# Swapping side chains on a nanobody against the phage 186 CI repressor

The starting design was a nanobody of 112 residues, modelled against the CI repressor of phage 186, possibly just one domain of it. All structures and binding effects described here came from prediction, with no laboratory measurement behind them.

Target sequence: MEWLVTGAGRKFDDGQLDIFKIPKKKLIDGQLFDANYLMFDKAFFLPSQPQMKEPQVILDGEIQYIADCKFAEVYDGKWLVDIEGKISIRDLTRIPIRRVRVSGVGMAFDCELDDIKVLARIVMTCS

Starting nanobody: EVQLVESGGGLVQAGGSLRLSCVASGISSGLPTMAWYRQPPGNERDWVATIMTRSTNYADSVKGRFTVSRDNAKNTLYLQMNSLEPEDTATYYCWDNFNDIWGQGTLVTVSS

Computed backbone of the complex, before any changes:
């Protein structure tokens, strides 16, 4: 069997080495619910992107986001955040002395970074 | 459905004070993160203040003069405005951050 498939008489399972199995969650009314997994070829991600440590797919309406739940610091960008028990995807802009501007839902507002719980970094938007 | 109703606006002389109220309904548990915005005549809405469980944050233009507070038992958000200036003239709106819901606004006019 292996000989006929490859012509070299060897077994290869390169597909398993090149596949990410990434858990998926649905974001509904500020809450996350477990969903299926998505299977990604590792080549789907750009070589210049940092290696993700704890990837997740977040479905928010009709938009799918790829997020990493492991990150070292919060910087300007798109993040999954928990604001007072409501989870949403927001743009964060750092402001001096541990503050942040929160936008992406309605109008922007400023708060202290410690007033929100940052859950994951949004690496990619897939629509 | 969340509904927000502002009140307490009116005409006041410079240096005076007003307290605005925002009553929220349709909230199943506590008030979410809430904010005040204002829209001066002919201009866009500007952020004024945000109240969260552990903190309040203010625009630089109102720090030390305005205080936001809330009464969770009444689902009511307050904006105490002191040392009012003519530049504070605007329609004031409360806003529910999560649901992106606005009240109808209450007009504050500060005369010199």
């Amino acid at each position: 069997m292996e000989w006929l498939v490859t012509g070299a008489g060897r077994k290869f399972d390169d597909g398993q080495l090149d596949i990410f199995k990434i858990p998926k969650k649905k974001l509904i009314d500020g809450q996350l619910f477990d969903a299926n997994y998505l299977m990604f070829d590792k080549a789907f991600f750009l070589p210049s992107q940092p290696q993700m440590k704890e990837p997740q797919v977040i479905l928010d309406g009709e938009i799918q986001y790829i997020a990493d739940c492991k990150f070292a610091e919060v910087y300007d960008g798109k993040w999954l955040v928990d604001i007072e028990g409501k989870i949403s995807i927001r743009d964060l802009t750092r402001i001096p002395i541990r503050r942040v501007r929160v936008s992406g839902v309605g109008m922007a507002f400023d708060c202290e970074l410690d007033d929100i719980k940052v859950l994951a970094r949004i690496v990619m938007t897939c629509s | 459905e969340v509904q927000l109703v502002e009140s307490g606006g009116g005409l006041v002389q410079a240096g005076g004070s007003l307290r605005l109220s925002c009553v929220a309904s349709g909230i199943s548990s506590g008030l979410p993160t809430m904010a005040w915005y204002r829209q001066p005549p002919g201009n866009e809405r500007d952020w004024v203040a945000t109240i969260m469980t552990r903190s309040t944050n203010y625009a630089d233009s109102v720090k030390g003069r305005f205080t936001v507070s809330r009464d969770n038992a009444k689902n009511t958000l307050y904006l105490q405005m002191n040392s009012l200036e003519p530049e504070d003239t605007a329609t004031y709106y409360c806003w529910d951050n999560f649901n992106d819901i606005w009240g109808q606004g209450t007009l504050v006019t500060v005369s010199s």

Residues are numbered sequentially along each chain, without an antibody numbering scheme.

The binder gathered around the target's M107 and F109. Its Y37, W95 and W102 lay against the methionine, and its T33, W47, T50, W95 and N97 against the phenylalanine. In CDR2, T53 and S55 hydrogen-bonded to target E84 and D115 respectively, while M52 rested against both. In CDR3, N97 hydrogen-bonded to target R90 and F98 leaned on target K86.

Swaps always refer to binder residues. Each mutant was made from, and compared with, the reference: the best design up to that point.

## P32→S + S55→R + F98→E

After these swaps, the binder was predicted to bind more tightly. In CDR2, R55 replaced serine's hydrogen bond with salt bridges to target E112, D114 and D115, and the neighbouring R54 also paired with D114. Positive charge plausibly suited this acidic cluster, though no swap could be credited alone.

In CDR1, S32 only grazed target E84. In CDR3, E98 lost phenylalanine's contact with target G30 but stayed against target K86, adding a hydrogen bond through its own backbone. This mutant became the reference.

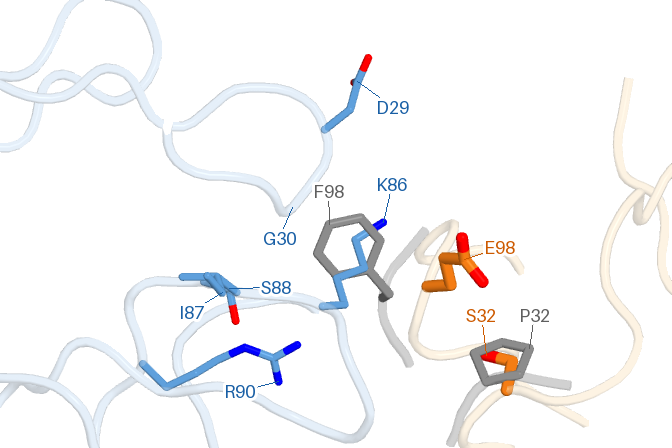
F98→E and P32→S near target K86 and G30, with old side chains in gray, new ones in orange and target residues in blue. Only one of the repeated predictions is pictured each time, with dashes for its possible hydrogen bonds; a bond that most other predictions lack is treated as absent in the text.

## M52→Y

The predicted effect of M52→Y on binding was strongly detrimental. Methionine had lain against target E84 and D115, whereas the tyrosine mutant could not be placed reliably. A rigid ring may fit poorly where a flexible chain had served.

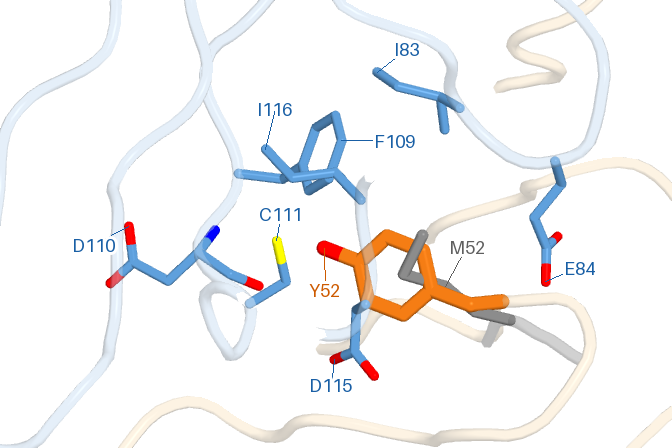
M52→Y, overlaid on the earlier pose, near target E84, C111 and D115.

## N57→Y + N99→D + D100→G

With these swaps, the modelled interaction was disfavoured, and the binder's position became uncertain. N57 in CDR2 had touched target C111 and hydrogen-bonded to target D115, while the two CDR3 residues had only skimmed the surface. Losing the compact amide at 57 was one possible cause.

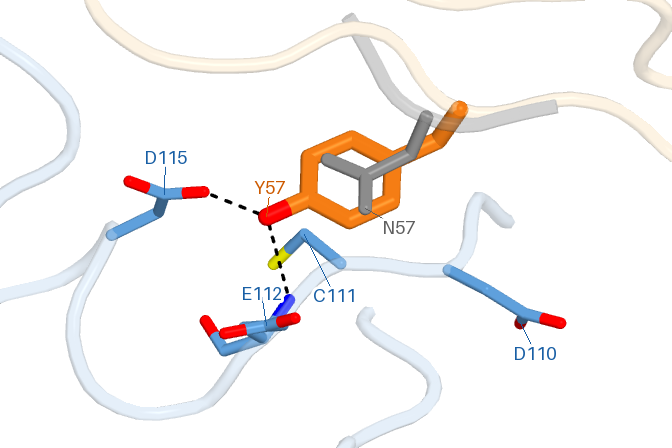
N57→Y near target C111, E112 and D115.

## T33→V + T50→F + R55→T

Relative to the reference, predicted binding deteriorated with this trio, and no dependable pose emerged. Valine lacked the hydroxyl that T33 had offered target E84, and threonine lacked R55's charge. Phenylalanine also added bulk where T50 had met target F109. Any of these could have mattered.

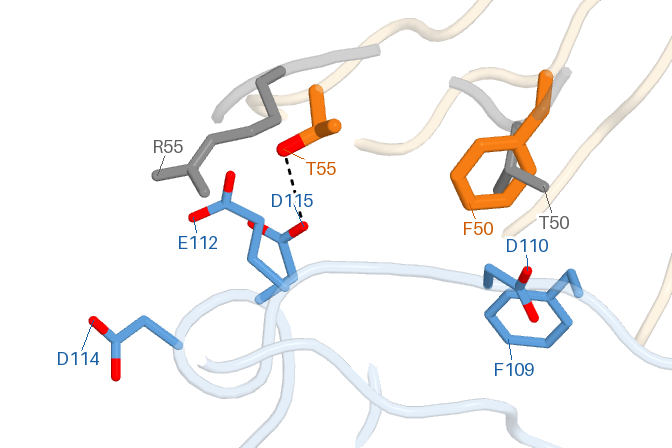
R55→T and T50→F near target F109, E112, D114 and D115.

## N97→Y

After N97→Y, the binder was expected to bind much more tightly. Asparagine had hydrogen-bonded to target R90. Tyrosine instead lay against target I83, E84 and K86 and hydrogen-bonded to the I83 backbone. A broad ring with a polar tip apparently suited this mixture of hydrocarbon and backbone.

Elsewhere, binder D60 gained a salt bridge with target R99, while binder T50 and W95 lost their packing against target F109. The swap was carried forward in the new reference.

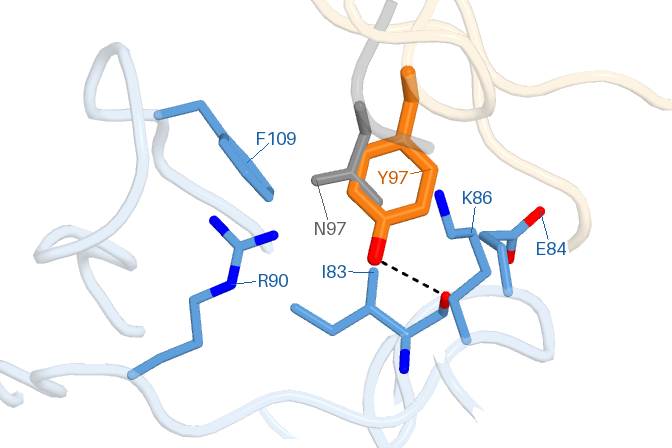
N97→Y near target I83, E84, K86 and R90.

## M52→F + Y97→K + E98→K

The computed effect of this combination was severely detrimental, and the model found no convincing placement. The swaps removed Y97's ring, put a ring at 52, and introduced lysines near the positive target K86. Lost packing, crowding and repulsion were all possible.

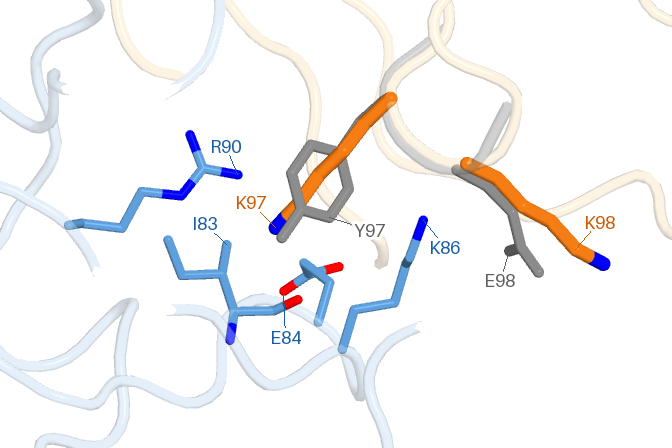
Y97→K and E98→K, overlaid on the earlier pose, near target E84, K86 and R90.

## Y97→Q

Under Y97→Q, the predicted interaction was strongly disfavoured. Glutamine only brushed target I83 and R90, reproducing neither tyrosine's packing nor its bond to the I83 backbone. Binder E98 also lost its backbone hydrogen bond to target K86. A polar tip without the ring seemed insufficient.

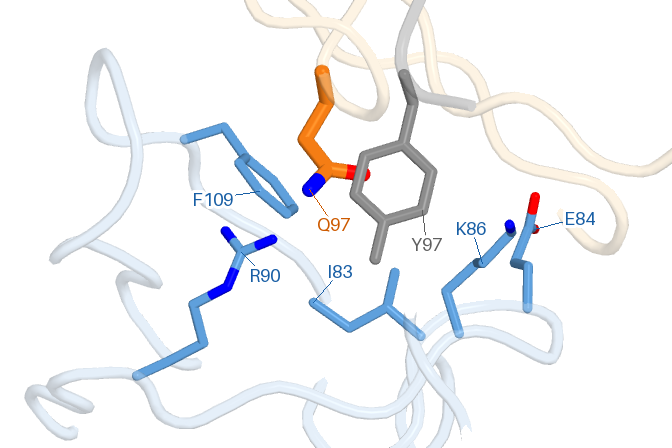
Y97→Q near target I83, K86 and R90.

## T53→V

Against the reference, computed binding deteriorated sharply with T53→V, leaving no trustworthy pose. This CDR2 threonine had hydrogen-bonded to target E84 through both backbone and side chain. Valine has nearly the same shape but a methyl in place of the hydroxyl, which suggested that the side-chain bond was important.

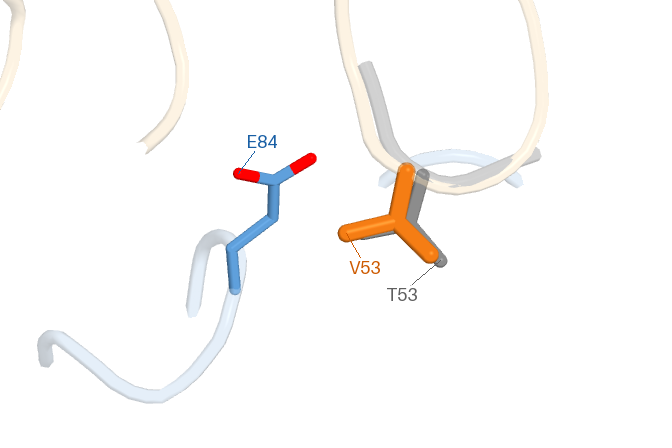
T53→V beside target E84.

## Y97→D

After Y97→D, the binder was predicted to bind far more loosely. Aspartate formed a salt bridge with target R90, and binder T50 and W95 regained target F109. However, tyrosine's contacts with target I83, E84 and K86 were gone, as was binder D60's salt bridge. The new charge pair apparently could not make up for these losses.

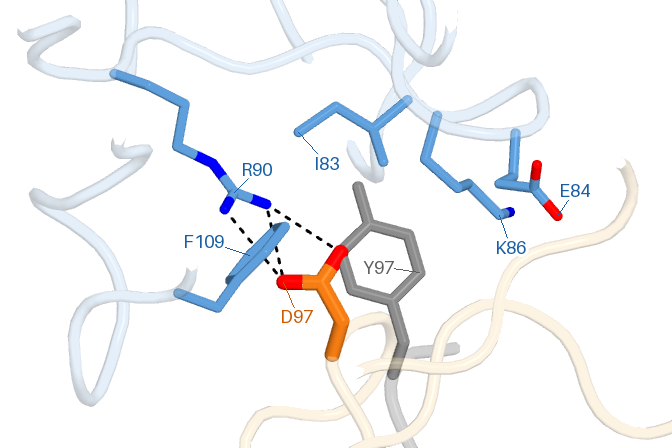
Y97→D near target I83, K86 and R90.

## T50→D + R54→S + Y97→G

The effect of these swaps on modelled binding was heavily detrimental, and the pose was unresolved. Glycine removed the side chain that had covered target I83, and serine removed the charge paired with target D114. T50, by now hardly touching target F109, became acidic. Given the single swaps at 97, glycine alone might have explained the loss.

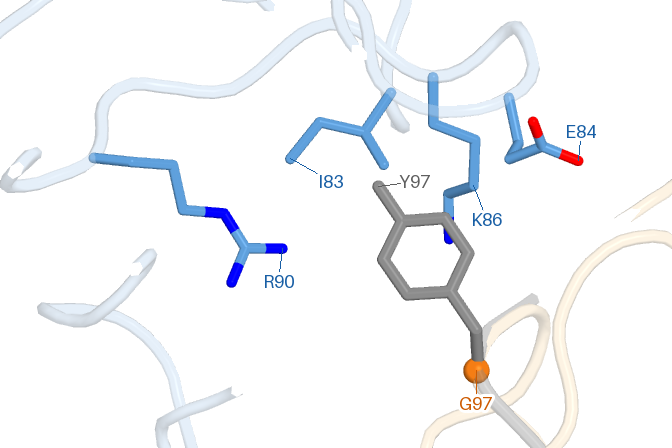
Y97→G, overlaid on the earlier pose, near target I83, E84 and K86.

## R55→P + Y97→A + E98→R

In this mutant, interaction with the target was predicted to be greatly disfavoured, with no reliable arrangement of the chains. Proline could not keep R55's salt bridges and may have constrained CDR2. Alanine offered little of Y97's surface, and R98 brought like charge near target K86.

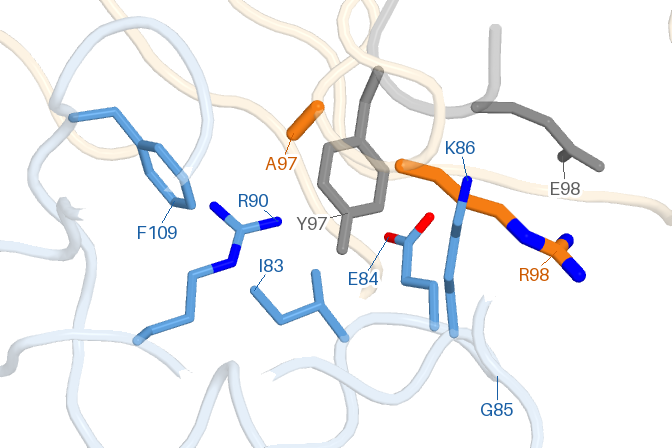
Y97→A and E98→R near target I83, K86 and R90.

## M52→Y + R54→K + R55→S

Compared with the reference, expected binding deteriorated greatly with these CDR2 swaps, and the binder's placement was uncertain. Lysine preserved the charge at 54, but serine gave up R55's pairing with target D114 and D115. Since M52→Y had been damaging alone, little could be inferred about its companions.

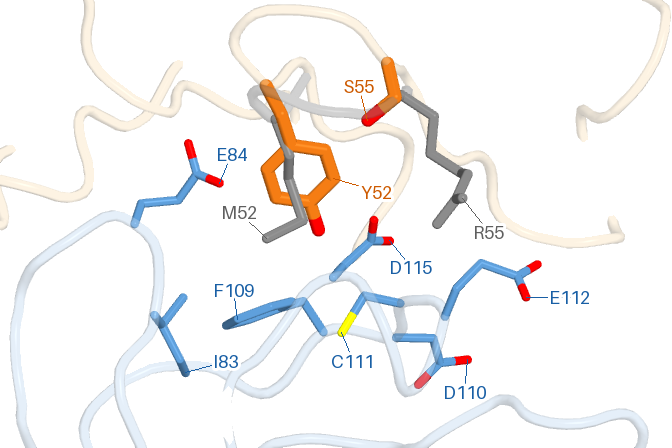
M52→Y and R55→S, overlaid on the earlier pose, near target E84, E112 and D115.

## M52→F + R55→S + Y97→Q

After these swaps, the binder was computed to bind much more loosely, without a credible pose. Y97→Q had already been costly alone. Here CDR2 also lost a positive charge and its flexible methionine, both of which had lain against target D115.

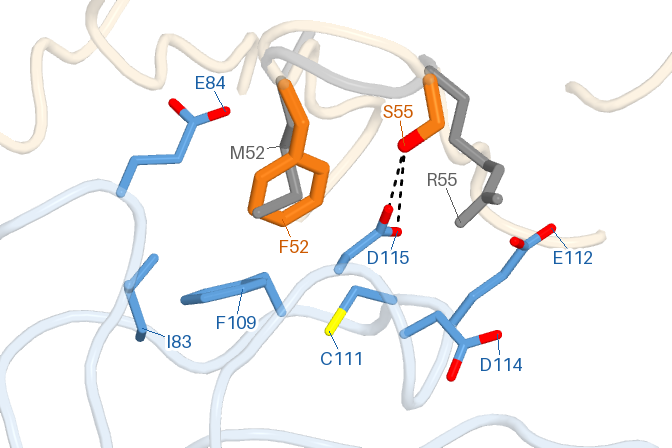
M52→F and R55→S near target E84, E112 and D115.

## T33→I

The predicted effect of T33→I was markedly detrimental. Isoleucine still touched target E84 but could not make threonine's hydrogen bond to it. Binder Y97 also rearranged, exchanging its bond to the target's I83 backbone and its K86 contact for target R90 and F109. The small hydroxyl-bearing residue in CDR1 may therefore have both engaged the glutamate and helped seat CDR3.

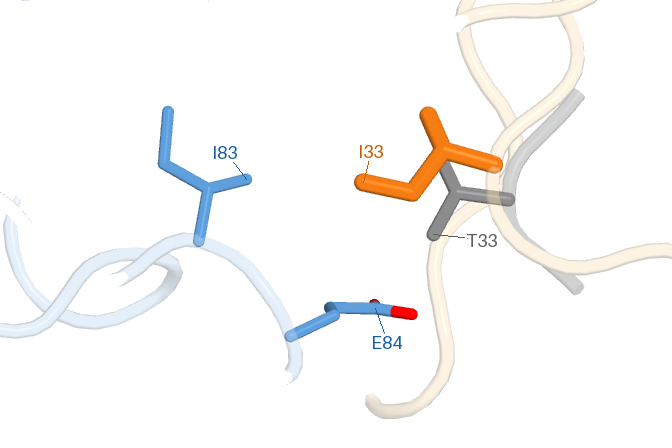
T33→I beside target I83 and E84.

## G30→M + M52→Y + Y97→R

With this set, the computed interaction was heavily disfavoured, and no firm pose was found. The binder's G30, in CDR1, had made no lasting contact. Likelier causes were the already costly M52→Y and the replacement of Y97's ring by a positive side chain near target K86 and R90.

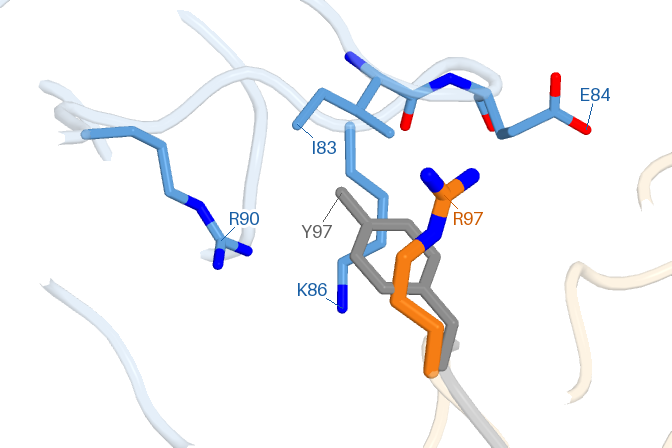
Y97→R, overlaid on the earlier pose, near target I83, K86 and R90.

## L31→R + R54→N + N57→G

Relative to the reference, modelled binding deteriorated steeply with these swaps, and the pose was doubtful. L31 in CDR1 had no persistent contact to lose. The other swaps removed the side chains bonded to target D114 and D115, which probably weakened CDR2's hold on the acidic cluster.

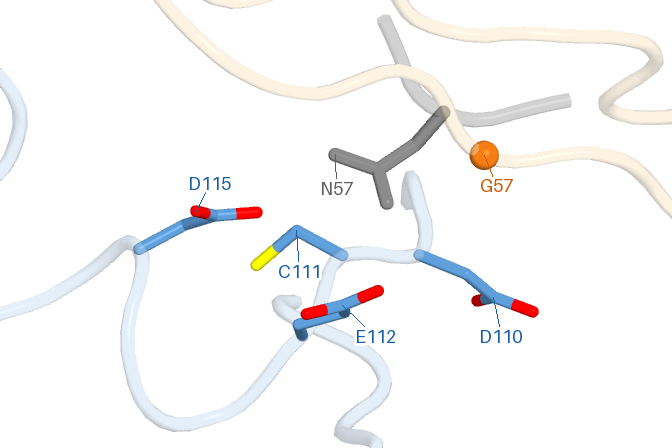
N57→G near target C111, E112 and D115.

## T33→Y + M52→H + E98→T

After this trio, the binder was expected to bind far more loosely and could not be positioned with confidence. Rings replaced T33 and M52, both of which had touched target E84, and may have crowded it. E98 had bonded to target K86 through its backbone, which threonine could in principle also do.

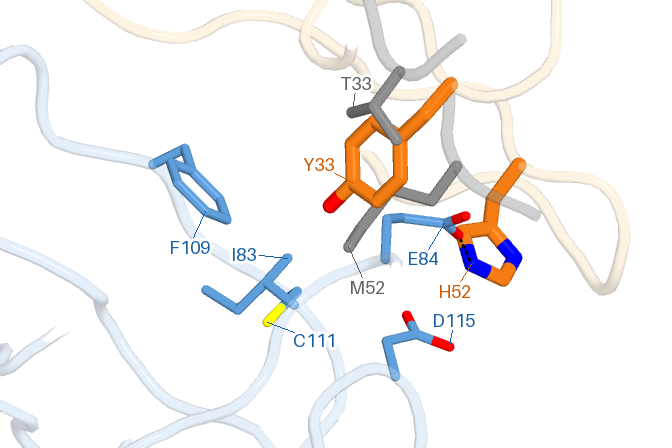
T33→Y and M52→H near target I83, E84 and D115.

## S32→P + R54→K + E98→Y

The effect of these swaps on predicted binding was favourable. Y98 kept the backbone hydrogen bond to target K86, and additionally lay against target E84 and hydrogen-bonded to its backbone. K54 retained the salt bridge with target D114, while the restored P32, like serine, made no lasting contact.

The new contacts pointed to Y98, though it was never tested alone. All three swaps passed into the reference.

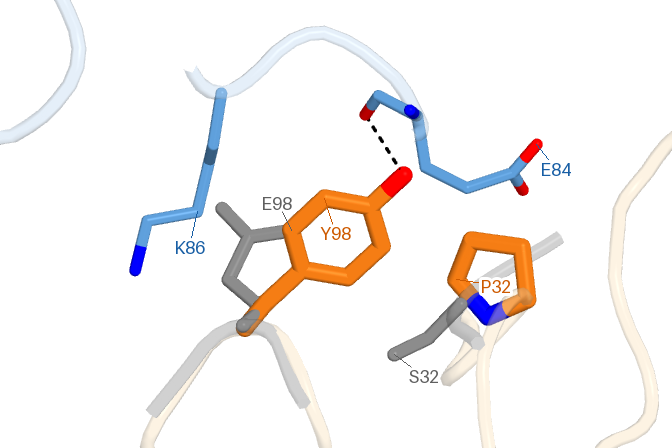
E98→Y and S32→P near target E84 and K86.

## T33→F + R55→H + Y97→L

Under these swaps, the modelled interaction was strongly disfavoured. F33 lay against target E84 and F109 but lacked threonine's hydrogen bond. H55 hydrogen-bonded to target D115 without keeping arginine's salt bridges. L97 made no lasting contact, and binder Y98 lost its hold on target E84. Hydrophobic bulk seemed a poor substitute for polar anchoring, although the swaps' shares could not be separated.

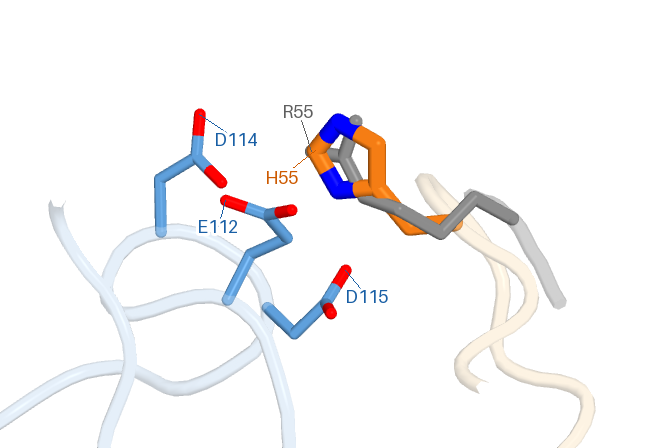
R55→H near target E112, D114 and D115.

## The resulting design

The best design overall was the S32→P + R54→K + E98→Y mutant, which differed from the start by R54→K + S55→R + N97→Y + F98→Y. It was predicted to bind far better than the starting nanobody, with moderate confidence in the modelled interface.

Final nanobody: EVQLVESGGGLVQAGGSLRLSCVASGISSGLPTMAWYRQPPGNERDWVATIMTKRTNYADSVKGRFTVSRDNAKNTLYLQMNSLEPEDTATYYCWDYYNDIWGQGTLVTVSS

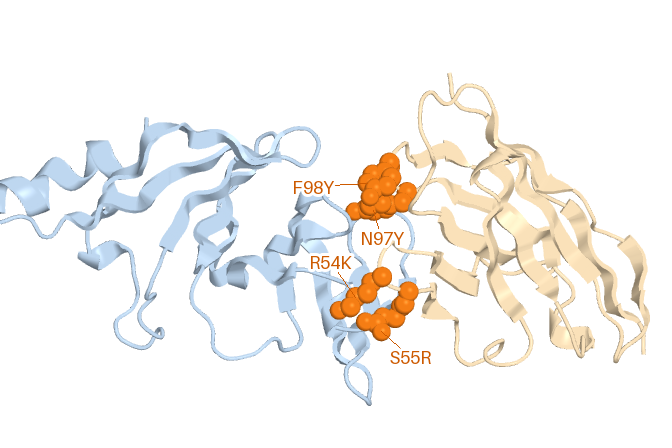
The whole final complex, with the target in pale blue, the binder in pale orange and side chains differing from the start as orange spheres.

## What this target wants from a binder

Around target I83, E84 and K86, the predictions favoured rings with polar tips. The clearest case was tyrosine at binder position 97, with less direct support for another at 98. They also favoured threonines at binder 33 and 53, both hydrogen-bonding to target E84, and flexible methionine at 52.

At the target's acidic E112, D114 and D115, they favoured positive side chains, with arginine at binder 55 and lysine or arginine at 54, accompanied by asparagine at 57. That evidence came only from combined swaps. The binder's framework residues Y37, R45, W47 and W102 covered target M107 and F109, and its D60 paired with target R99, but none of these was varied.

The predictions argued against rings at binder 52, hydrophobic replacements for either threonine, and trading Y97 for a small, aliphatic or charged residue, even one able to form a salt bridge.